# Reading a nanobody interface, one trial at a time

The target is a DUF4287 domain-containing protein, and the binder is a nanobody, a single antibody domain that makes contact mainly through three loops: CDR1, CDR2 and CDR3. Nothing here was measured in a laboratory: structures and outcomes alike are computed.

Target sequence: MGLSPKEMETAIINNLPAKTGKSINEWFNVLLKENLASNKEMKACLKEKHQVGHFQAQTIVKMYLEQ

Starting design: EVQLVESGGGLVQPGGSLRLSCAASGRTSSLSAMAWFRQAPGQEREFVAGIKLFLGRTLYADSVRGRFTNSRDNSKNTLYLQMNSLRAEDTAVYYCAADYSVPFSELRRLSAYNYWGQGTLVTVSS

A model of the two together, with the target as the first chain:
């Protein structure tokens, strides 16, 4: 039996410092300063400008927009 | 993993005030939300108040709105519940809850929280 979607999301969140060098709240501050208009732009910023992995970027933006 | 310890419960007269604390320790830096739930004898645990930890958005159960205030001290990883104008129906064990992945739309949902304190008893009695 694999991890639930929530359990996978939690694992991604908690591993962000090791995987990306920043906690999820530090990434939220990056997005806040960029002041980007869309989900797509935010994900592109994280992936292209900050070399964040696909699943990490997806989770960061999802959680940011759900604040 | 995060550990939660509630304190501040006690006996108080109707109309009185009480302040509850929930100290979070362990893995606290990525917590998404914290909340207070309560459970009276013979009843299910119900939402009281919740807070999203990045921007501080709060949500209150209708029964406590205007009387209870959530606040936090980020430097101490402590969530507070200021309870004013207490009524007999506020008598319950109050529980602190937290989780790493709680969107605002789910803030009142009991199943959204995987980490719980032991509870602190509040008795409102004349």
């Amino acid at each position: 039996m694999g991890l639930s979607p929530k359990e996978m999301e939690t694992a991604i969140i908690n591993n962000l410092p090791a995987k990306t060098g920043k906690s999820i709240n530090e990434w939220f501050n990056v997005l806040l300063k960029e002041n980007l208009a869309s989900n797509k732009e935010m994900k592109a910023c994280l992936k292209e400008k900050h070399q964040v992995g696909h699943f990490q970027a997806q989770t960061i933006v999802k959680m940011y927009l759900e604040q | 993993e995060v550990q939660l310890v509630e304190s501040g419960g006690g006996l108080v007269q109707p109309g009185g005030s009480l302040r509850l604390s929930c100290a979070a320790s362990g893995r606290t830096s990525s917590l998404s939300a914290m909340a207070w739930f309560r459970q009276a004898p013979g009843q299910e645990r119900e939402f009281v108040a919740g807070i999203k930890l990045f921007l501080g958005r709060t949500l209150y159960a209708d029964s406590v709105r205007g009387r209870f205030t959530n606040s936090r001290d980020n430097s101490k990883n402590t969530l507070y519940l200021q309870m004013n104008s207490l009524r007999a129906e506020d008598t319950a064990v109050y529980y602190c809850a937290a989780d790493y992945s709680v969107p605002f739309s789910e803030l009142r949902r009991l199943s959204a929280y995987n980490y719980w304190g032991q509870g602190t008893l509040v008795t409102v009695s004349s």

Residues are numbered sequentially along each chain shown, not by an antibody scheme.

## The starting pose

In the starting model, CDR3 does much of the work. The binder's D99 forms a salt bridge with the target's K6, Y100 packs on T10 and N14, and S101 bonds with K6 and E9. Further along, P103 packs on E66, the backbone of F104 pairs with that of E66, and the backbone of A112 reaches K6.

CDR2 covers another patch: F54 packs on F28, N29 and Q67, K52 packs on Q67, and R57 hydrogen-bonds to the backbone of Q67. CDR1 adds R27, which packs on N14, and S29, whose backbone bonds to N25.

Each trial changes the running best. Mutations are carried forward only when the new design comes out ahead.

## The CDR3 tip and the target's first helix

What happens if two CDR3 aromatics change together, Y100→H and F104→S? The pair comes out behind in the prediction, so the starting design remains the running best. H100 still packs on T10 but no longer on N14. S104 replaces a backbone pairing with a side-chain hydrogen bond to the backbone of E66, and S30 gains a bond to N14. The weakened packing by residue 100 may be part of the cost, though the two mutations can't be separated.

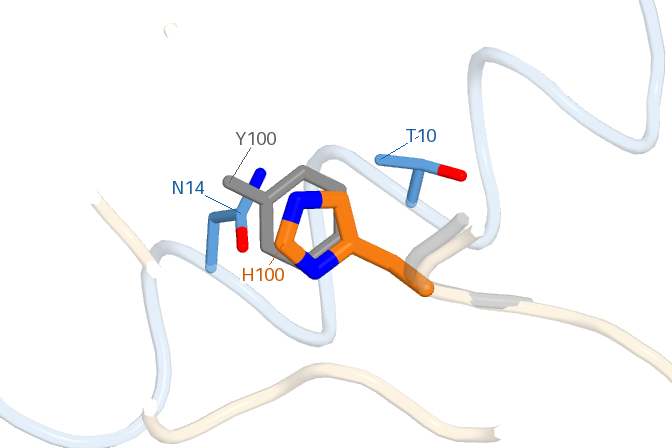
Y100→H beside the target's T10 and N14, with the old side chain in gray, the new one in orange and the target's residues in blue. Only one of the repeated predictions is pictured each time, with dashes for its possible hydrogen bonds; a bond that most other predictions lack is treated as absent in the text.

Could position 100 carry a negative charge instead? Take Y100→E, with K52→Y and R57→K in CDR2. The calculation strongly disfavors this trio, and the running best stands. The model settles on no reliable placement for the new residues, so their contacts can't be compared. One plausible inference is that a charged glutamate is a poor stand-in for the broad tyrosine ring that packs on T10 and N14.

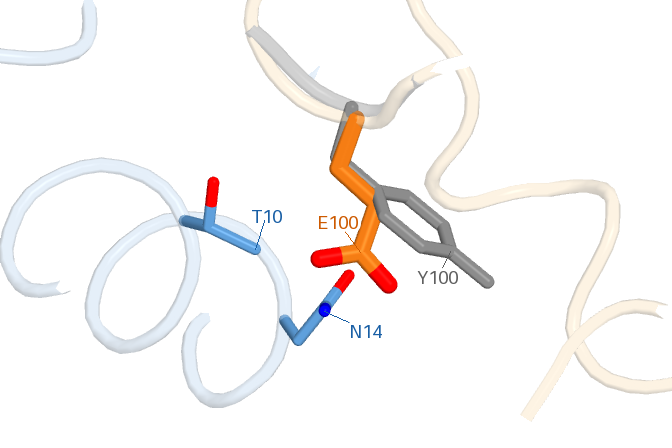
Y100→E laid onto the earlier design's pose, near the target's T10 and N14.

Suppose the salt-bridging acid becomes an aromatic, D99→Y, while its neighbor shrinks, Y100→T. Is that a fair exchange? It is predicted to be harmful, and neither mutation is kept. Y99 packs on K6 and T10 and hydrogen-bonds to T10; T100 also bonds to T10 but gives up N14. S30 gains a bond to N14. Despite these new contacts, the negative charge facing K6 is gone, which probably matters.

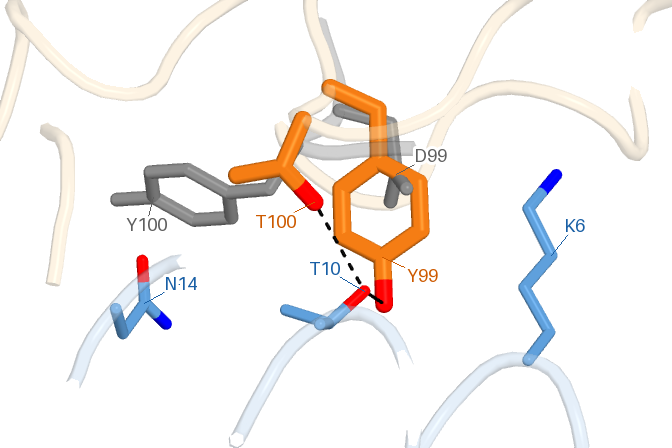
D99→Y and Y100→T, drawn with the target's K6, T10 and N14.

## From N14 across to E66

Now three positions change at once: R27→N in CDR1, with S101→I and P103→K in CDR3. Does the interface gain or lose? The modelled interface improves, and all three mutations enter the running best. N27 hydrogen-bonds to N14, where R27 only packed. I101 gives up the serine's bonds to K6 and E9 but packs on K6, E9, I13 and M63. K103 packs on E66, as P103 did. A likely contributor is greasy I101 meeting greasy I13 and M63, but no trial isolates it.

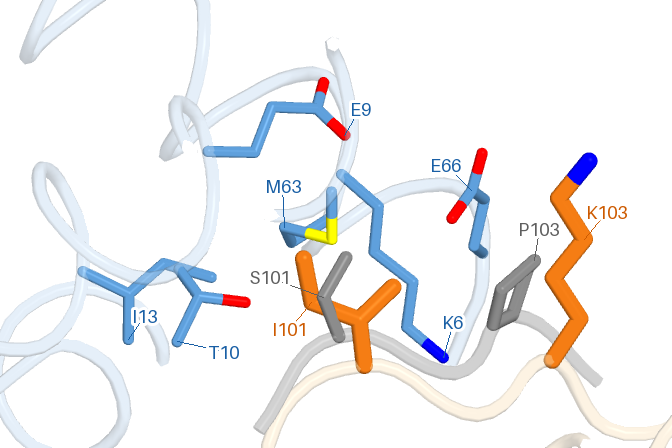
S101→I and P103→K among the target's K6, E9, T10, I13, M63 and E66.

Would polar, uncharged side chains serve at L31→T in CDR1 and R57→Q in CDR2? The modelled interface deteriorates badly, and the running best is unchanged. Yet the local contacts look respectable: the backbone of T31 bonds to N25, Q57 keeps the bond to the backbone of Q67, and Y100 gains one to N14. What disappears is K103's packing on E66. Losing that meeting of opposite charges may hurt, but the contacts explain such a large drop only in part.

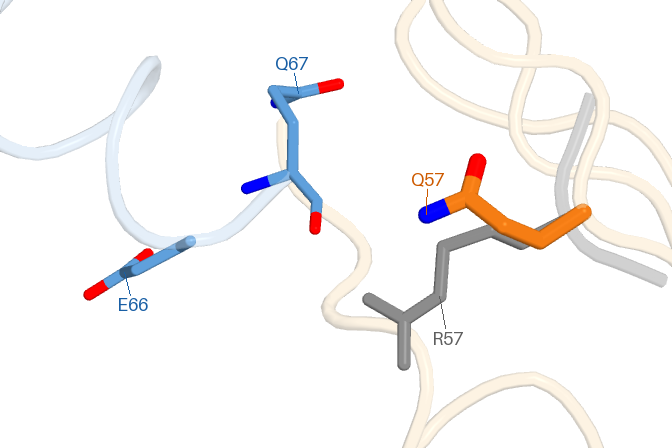
R57→Q near the target's E66 and Q67.

## CDR1 beside S23 and N25

What if CDR1 gains an acid, S29→D, and CDR2 a large aromatic, L53→W? The calculation favors the pair, and both join the running best. The backbone of D29 bonds to S23 as well as N25, while S29 reached only N25. W53 merely grazes N25, where L53 had no steady contact. The extra backbone bond to S23 may help, though W53 could also contribute.

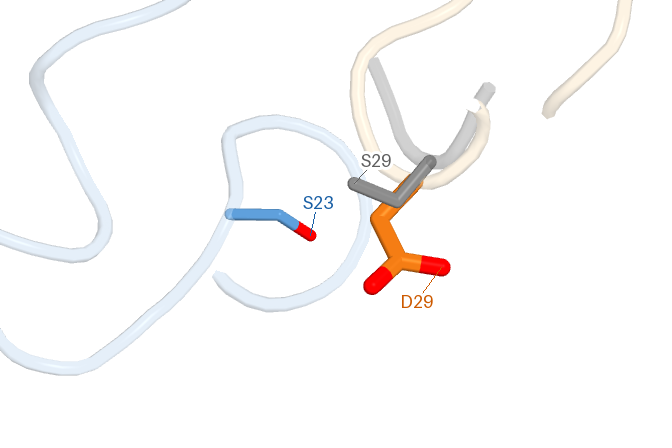
S29→D beside the target's S23.

Position 27 now holds asparagine. What does restoring arginine do, N27→R, if S30→T comes with it? This is predicted to be very harmful, so N27 and S30 stay. R27 packs on N14 rather than hydrogen-bonding to it. T30 packs on I13 and bonds to N14, but D29 loses its backbone bond to S23 and F54 its packing on L32. An inference is that the bulkier side chains disturb a closely fitted loop.

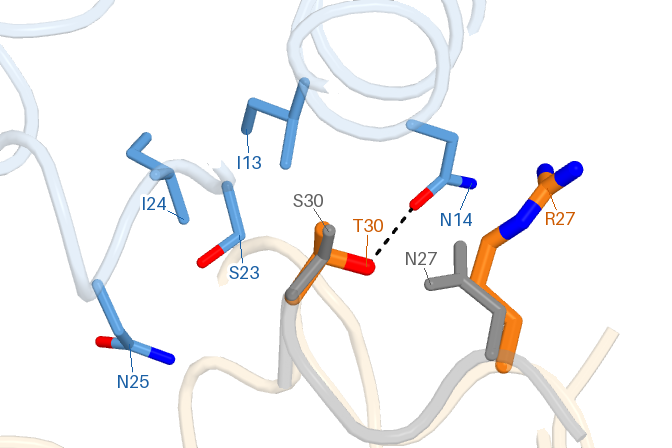
N27→R and S30→T, with the target's I13, N14, S23, I24 and N25.

How much do the side chains at 27 and 100 matter? Try N27→G with Y100→P. The combination falls far behind in the prediction and is not carried forward. G27 has no steady contact with the target, and P100 packs on T10 but not N14. D29 now packs on S23 instead of bonding to it through its backbone, and L55 packs on Q67. Both mutations remove side-chain contact with N14, a reasonable though unproven explanation.

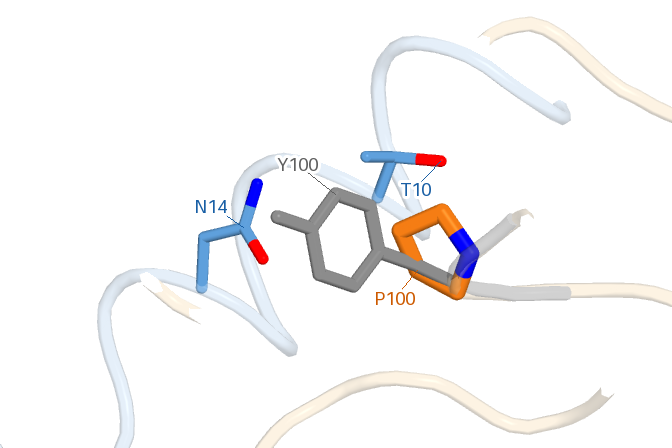
Y100→P near the target's T10 and N14.

## F54 and the second helix

Next come three modest-looking swaps: S30→Q, F54→L and D99→E. Leucine is still greasy and glutamate still acidic, so is the chemistry preserved well enough? The calculation says no, by a wide margin, and the running best holds. No reliable pose emerges, so the fate of each contact is unknown. In the running best, F54 packs on F28, N29, L32 and Q67; leucine lacks the flat ring, which may matter there.

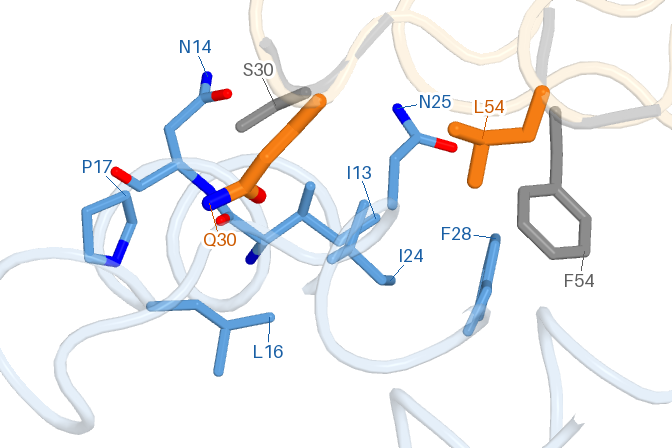
S30→Q and F54→L laid onto the earlier design's pose, with the target's I13, N14, L16, P17, I24, N25 and F28.

Does a smaller greasy residue fare differently at F54→V, if K52→R keeps a positive charge next to it? This pair is also strongly disfavored and is dropped. Again the model gives no dependable placement. K52 makes only light contact with E66 and Q67 in the running best, whereas F54 packs broadly. Valine's smaller size is therefore a plausible part of the problem, but K52→R is not cleared.

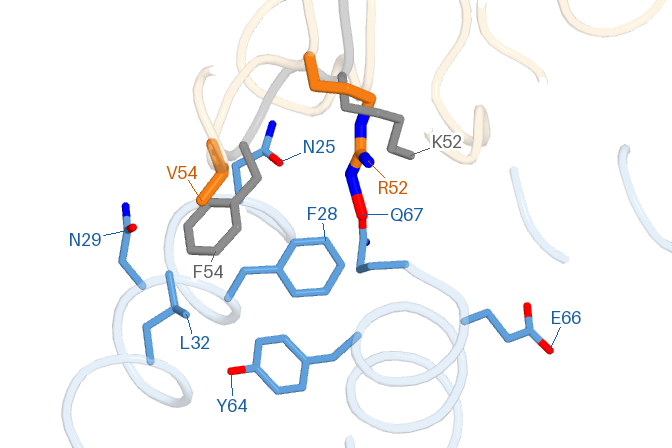
K52→R and F54→V around the target's N25, F28, N29, L32, Y64, E66 and Q67.

## L31 and its neighbors

Can CDR1 accept a larger ring at L31→F while R57→S trims CDR2? The pair is predicted to be harmful, and the running best keeps L31 and R57. The backbone of F31 still bonds to N25, but S57 loses the bond to the backbone of Q67. D29 drops its backbone bond to S23, while L55 begins packing on Q67. Serine is much shorter than arginine, which may explain the contact lost at 57.

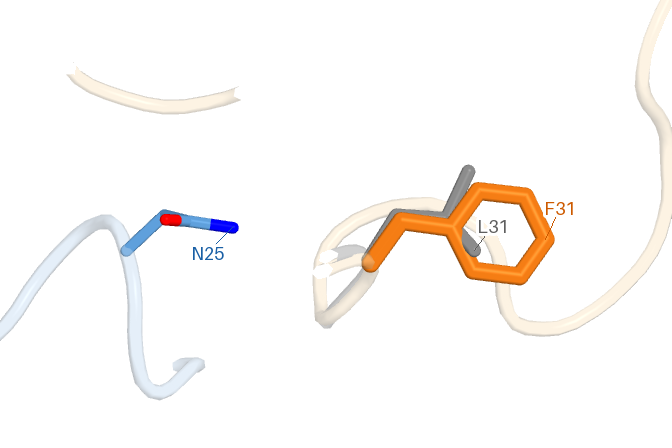
L31→F beside the target's N25.

Might CDR1 prefer positive charge? Here D29→R and S30→K are joined by A112→G in CDR3. The modelled interface deteriorates sharply, and none of the three is retained. With no trustworthy pose, there are no new contacts to read. Before the change, D29 and A112 both bonded through their backbones, to S23 and N25 and to K6 respectively. Two long, charged side chains may upset CDR1, but A112→G can't be ruled out as a cause.

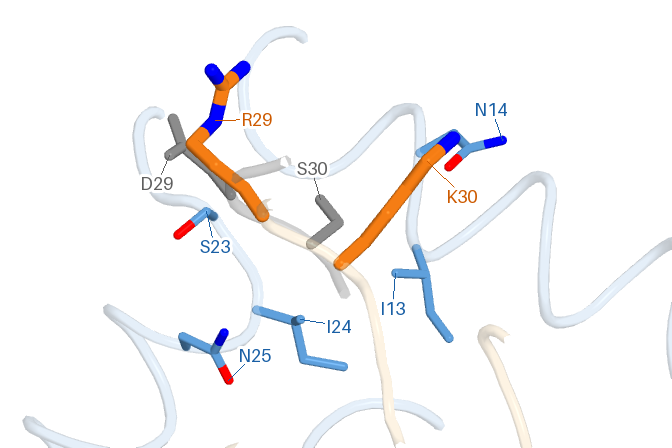
D29→R and S30→K near the target's I13, N14, S23, I24 and N25.

What about another aromatic at L31→Y, with leucine again at F54→L? The result lands far behind the running best, which remains as it was. The placement is too uncertain to show what becomes of L31's backbone bond to N25 or F54's packing. Losing the ring at position 54 is a reasonable suspect, though L31→Y may share the blame.

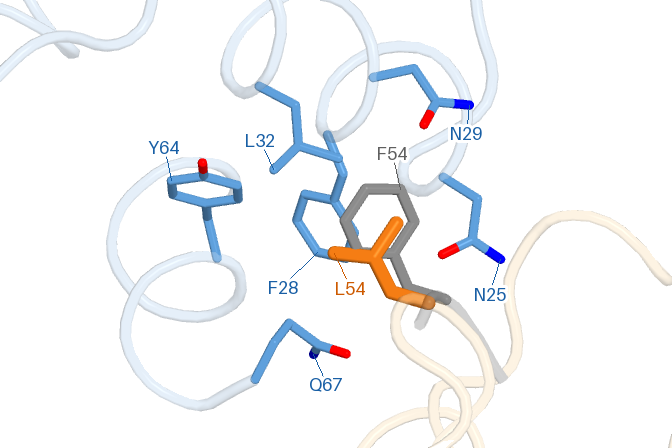
F54→L with the target's N25, F28, N29, L32, Y64 and Q67.

If isoleucine suits position 101, would a bigger greasy residue suit it too? Test I101→F together with L31→F. The prediction is heavily against them, and I101 and L31 remain. F101 keeps the packing on K6, E9, I13 and M63 and even adds a backbone bond to K6. F31 keeps its backbone bond to N25. Elsewhere, D29 loses S23 and F54 loses L32, while L55 gains Q67. Phenylalanine's extra bulk may push the loops out of place; the local contacts alone don't explain the drop.

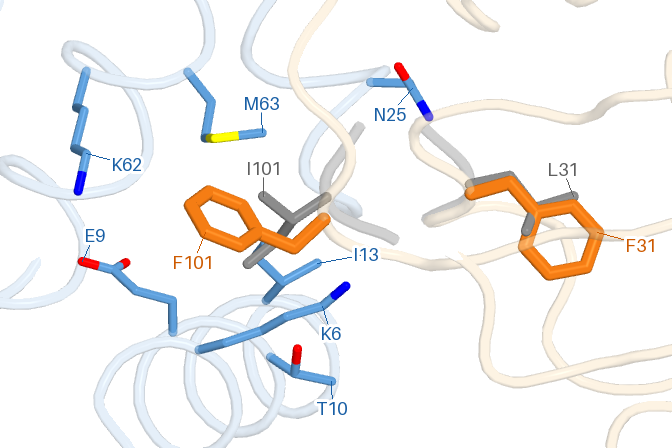
L31→F and I101→F, with the target's K6, E9, T10, I13, N25, K62 and M63.

Then a subtle change, L31→I, alongside a second look at Y100→H. Are these close enough to pass? They are predicted to be very harmful, and both are discarded. H100 this time packs on both T10 and N14, so lost contact there can't be the reason. I31, however, only brushes N25 and loses the backbone bond, D29 loses its bond to S23, and L55 packs on Q67. The weakened CDR1 backbone bonding is the likelier clue.

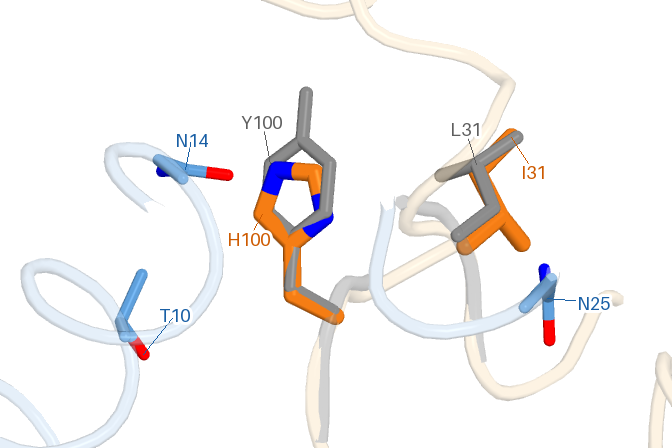
L31→I and Y100→H near the target's T10, N14 and N25.

## Charge at K6 and the loop backbones

What follows from reversing the charge at D99→K, while R57→I makes CDR2 greasier? The design fares far worse in the calculation, and the running best is untouched. The pose is not reliable enough to read contacts. Still, D99 had a salt bridge with K6, and lysine would set positive against positive, so repulsion is a sensible inference. R57→I may add to the damage.

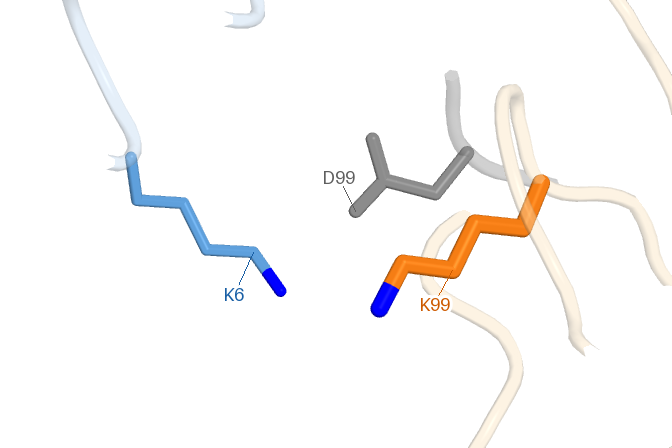
D99→K facing the target's K6.

Glycine has no side chain and gives the backbone more freedom. What does it do at L55→G in CDR2 and A112→G in CDR3? The pair comes out ahead in the prediction, and both mutations are carried forward. Position 55 has no steady contact before or after, and the backbone of G112 still bonds to K6. K52 gains a hydrogen bond to Q67, and F104's backbone pairs with that of Q67; in exchange, F54 and R57 lose their contacts with Q67. Added flexibility may let the loops resettle, but this exchange doesn't fully explain the gain.

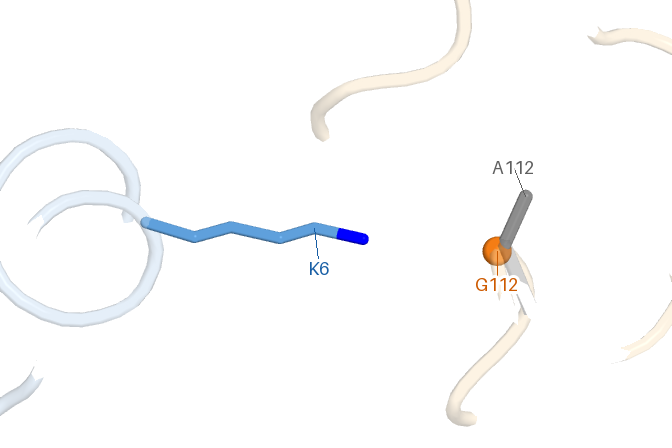
A112→G beside the target's K6.

Finally, CDR1 again: can N27→Y and D29→Q improve on the asparagine and the acid? They are strongly disfavored, and N27 and D29 stay. No confident placement is available for either new residue. Tyrosine is much larger than asparagine and may not fit where N27 bonds to N14, though D29→Q could equally be at fault.

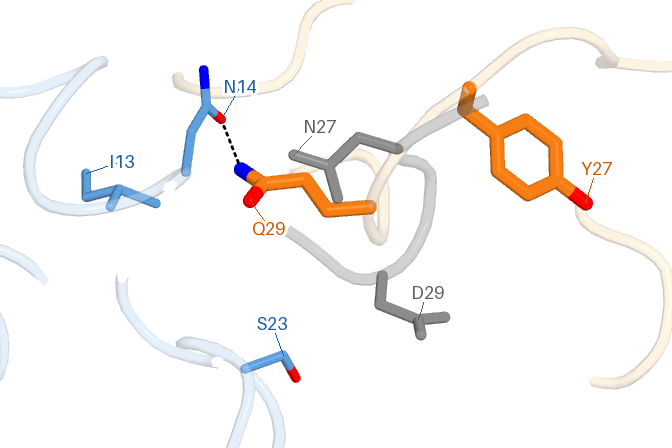
N27→Y and D29→Q with the target's I13, N14 and S23.

The overall best is therefore the design with L55→G and A112→G added to the earlier gains. It is predicted to be far better than the starting design, with a confident modelled interface.

Best design: EVQLVESGGGLVQPGGSLRLSCAASGNTDSLSAMAWFRQAPGQEREFVAGIKWFGGRTLYADSVRGRFTNSRDNSKNTLYLQMNSLRAEDTAVYYCAADYIVKFSELRRLSGYNYWGQGTLVTVSS

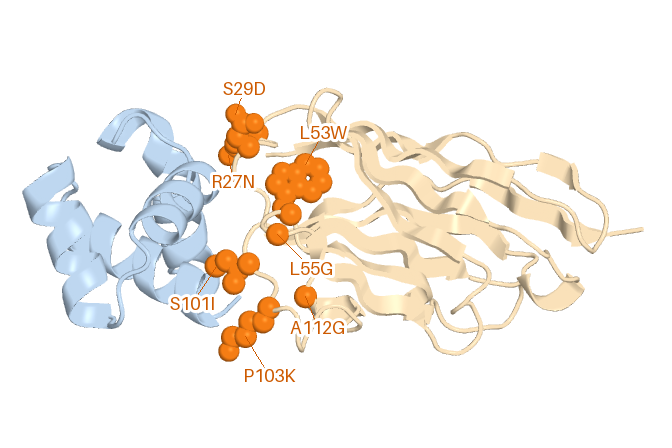
The whole final complex, with the target in pale blue, the binder in pale orange and the side chains that differ from the start as orange spheres.

## What this target wants from a binder

The predictions favor a CDR3 that combines charge with greasy packing. Position 99 wants an acid facing K6: tyrosine, glutamate and lysine all appear in losing combinations, so aspartate's size may matter as well as its charge. Position 100 favors tyrosine against T10 and N14; histidine, glutamate, threonine and proline never come out ahead. Isoleucine at 101 suits the patch around I13 and M63, while lysine at 103 sits well against E66.

In CDR2, keep the phenylalanine at 54 against F28, N29 and L32; leucine and valine appear only in trials that fall far behind. Lysine at 52 is the best choice seen near Q67. The case for arginine at 57 is less clear, since its bond to Q67 vanishes in the best design.

In CDR1, favor asparagine at 27 for N14, aspartate at 29, a small serine at 30 and leucine at 31. The backbone bonds to S23 and N25 are worth protecting, because a side-chain change can disturb them. Glycine at 112 depends on its company: it appears in one losing trio and one winning pair.

Avoid bulky or charged replacements in CDR1, a lost or reversed charge at 99, and a smaller residue at 54. Every trial combines mutations, so these are preferences for whole combinations, not proven effects of single residues.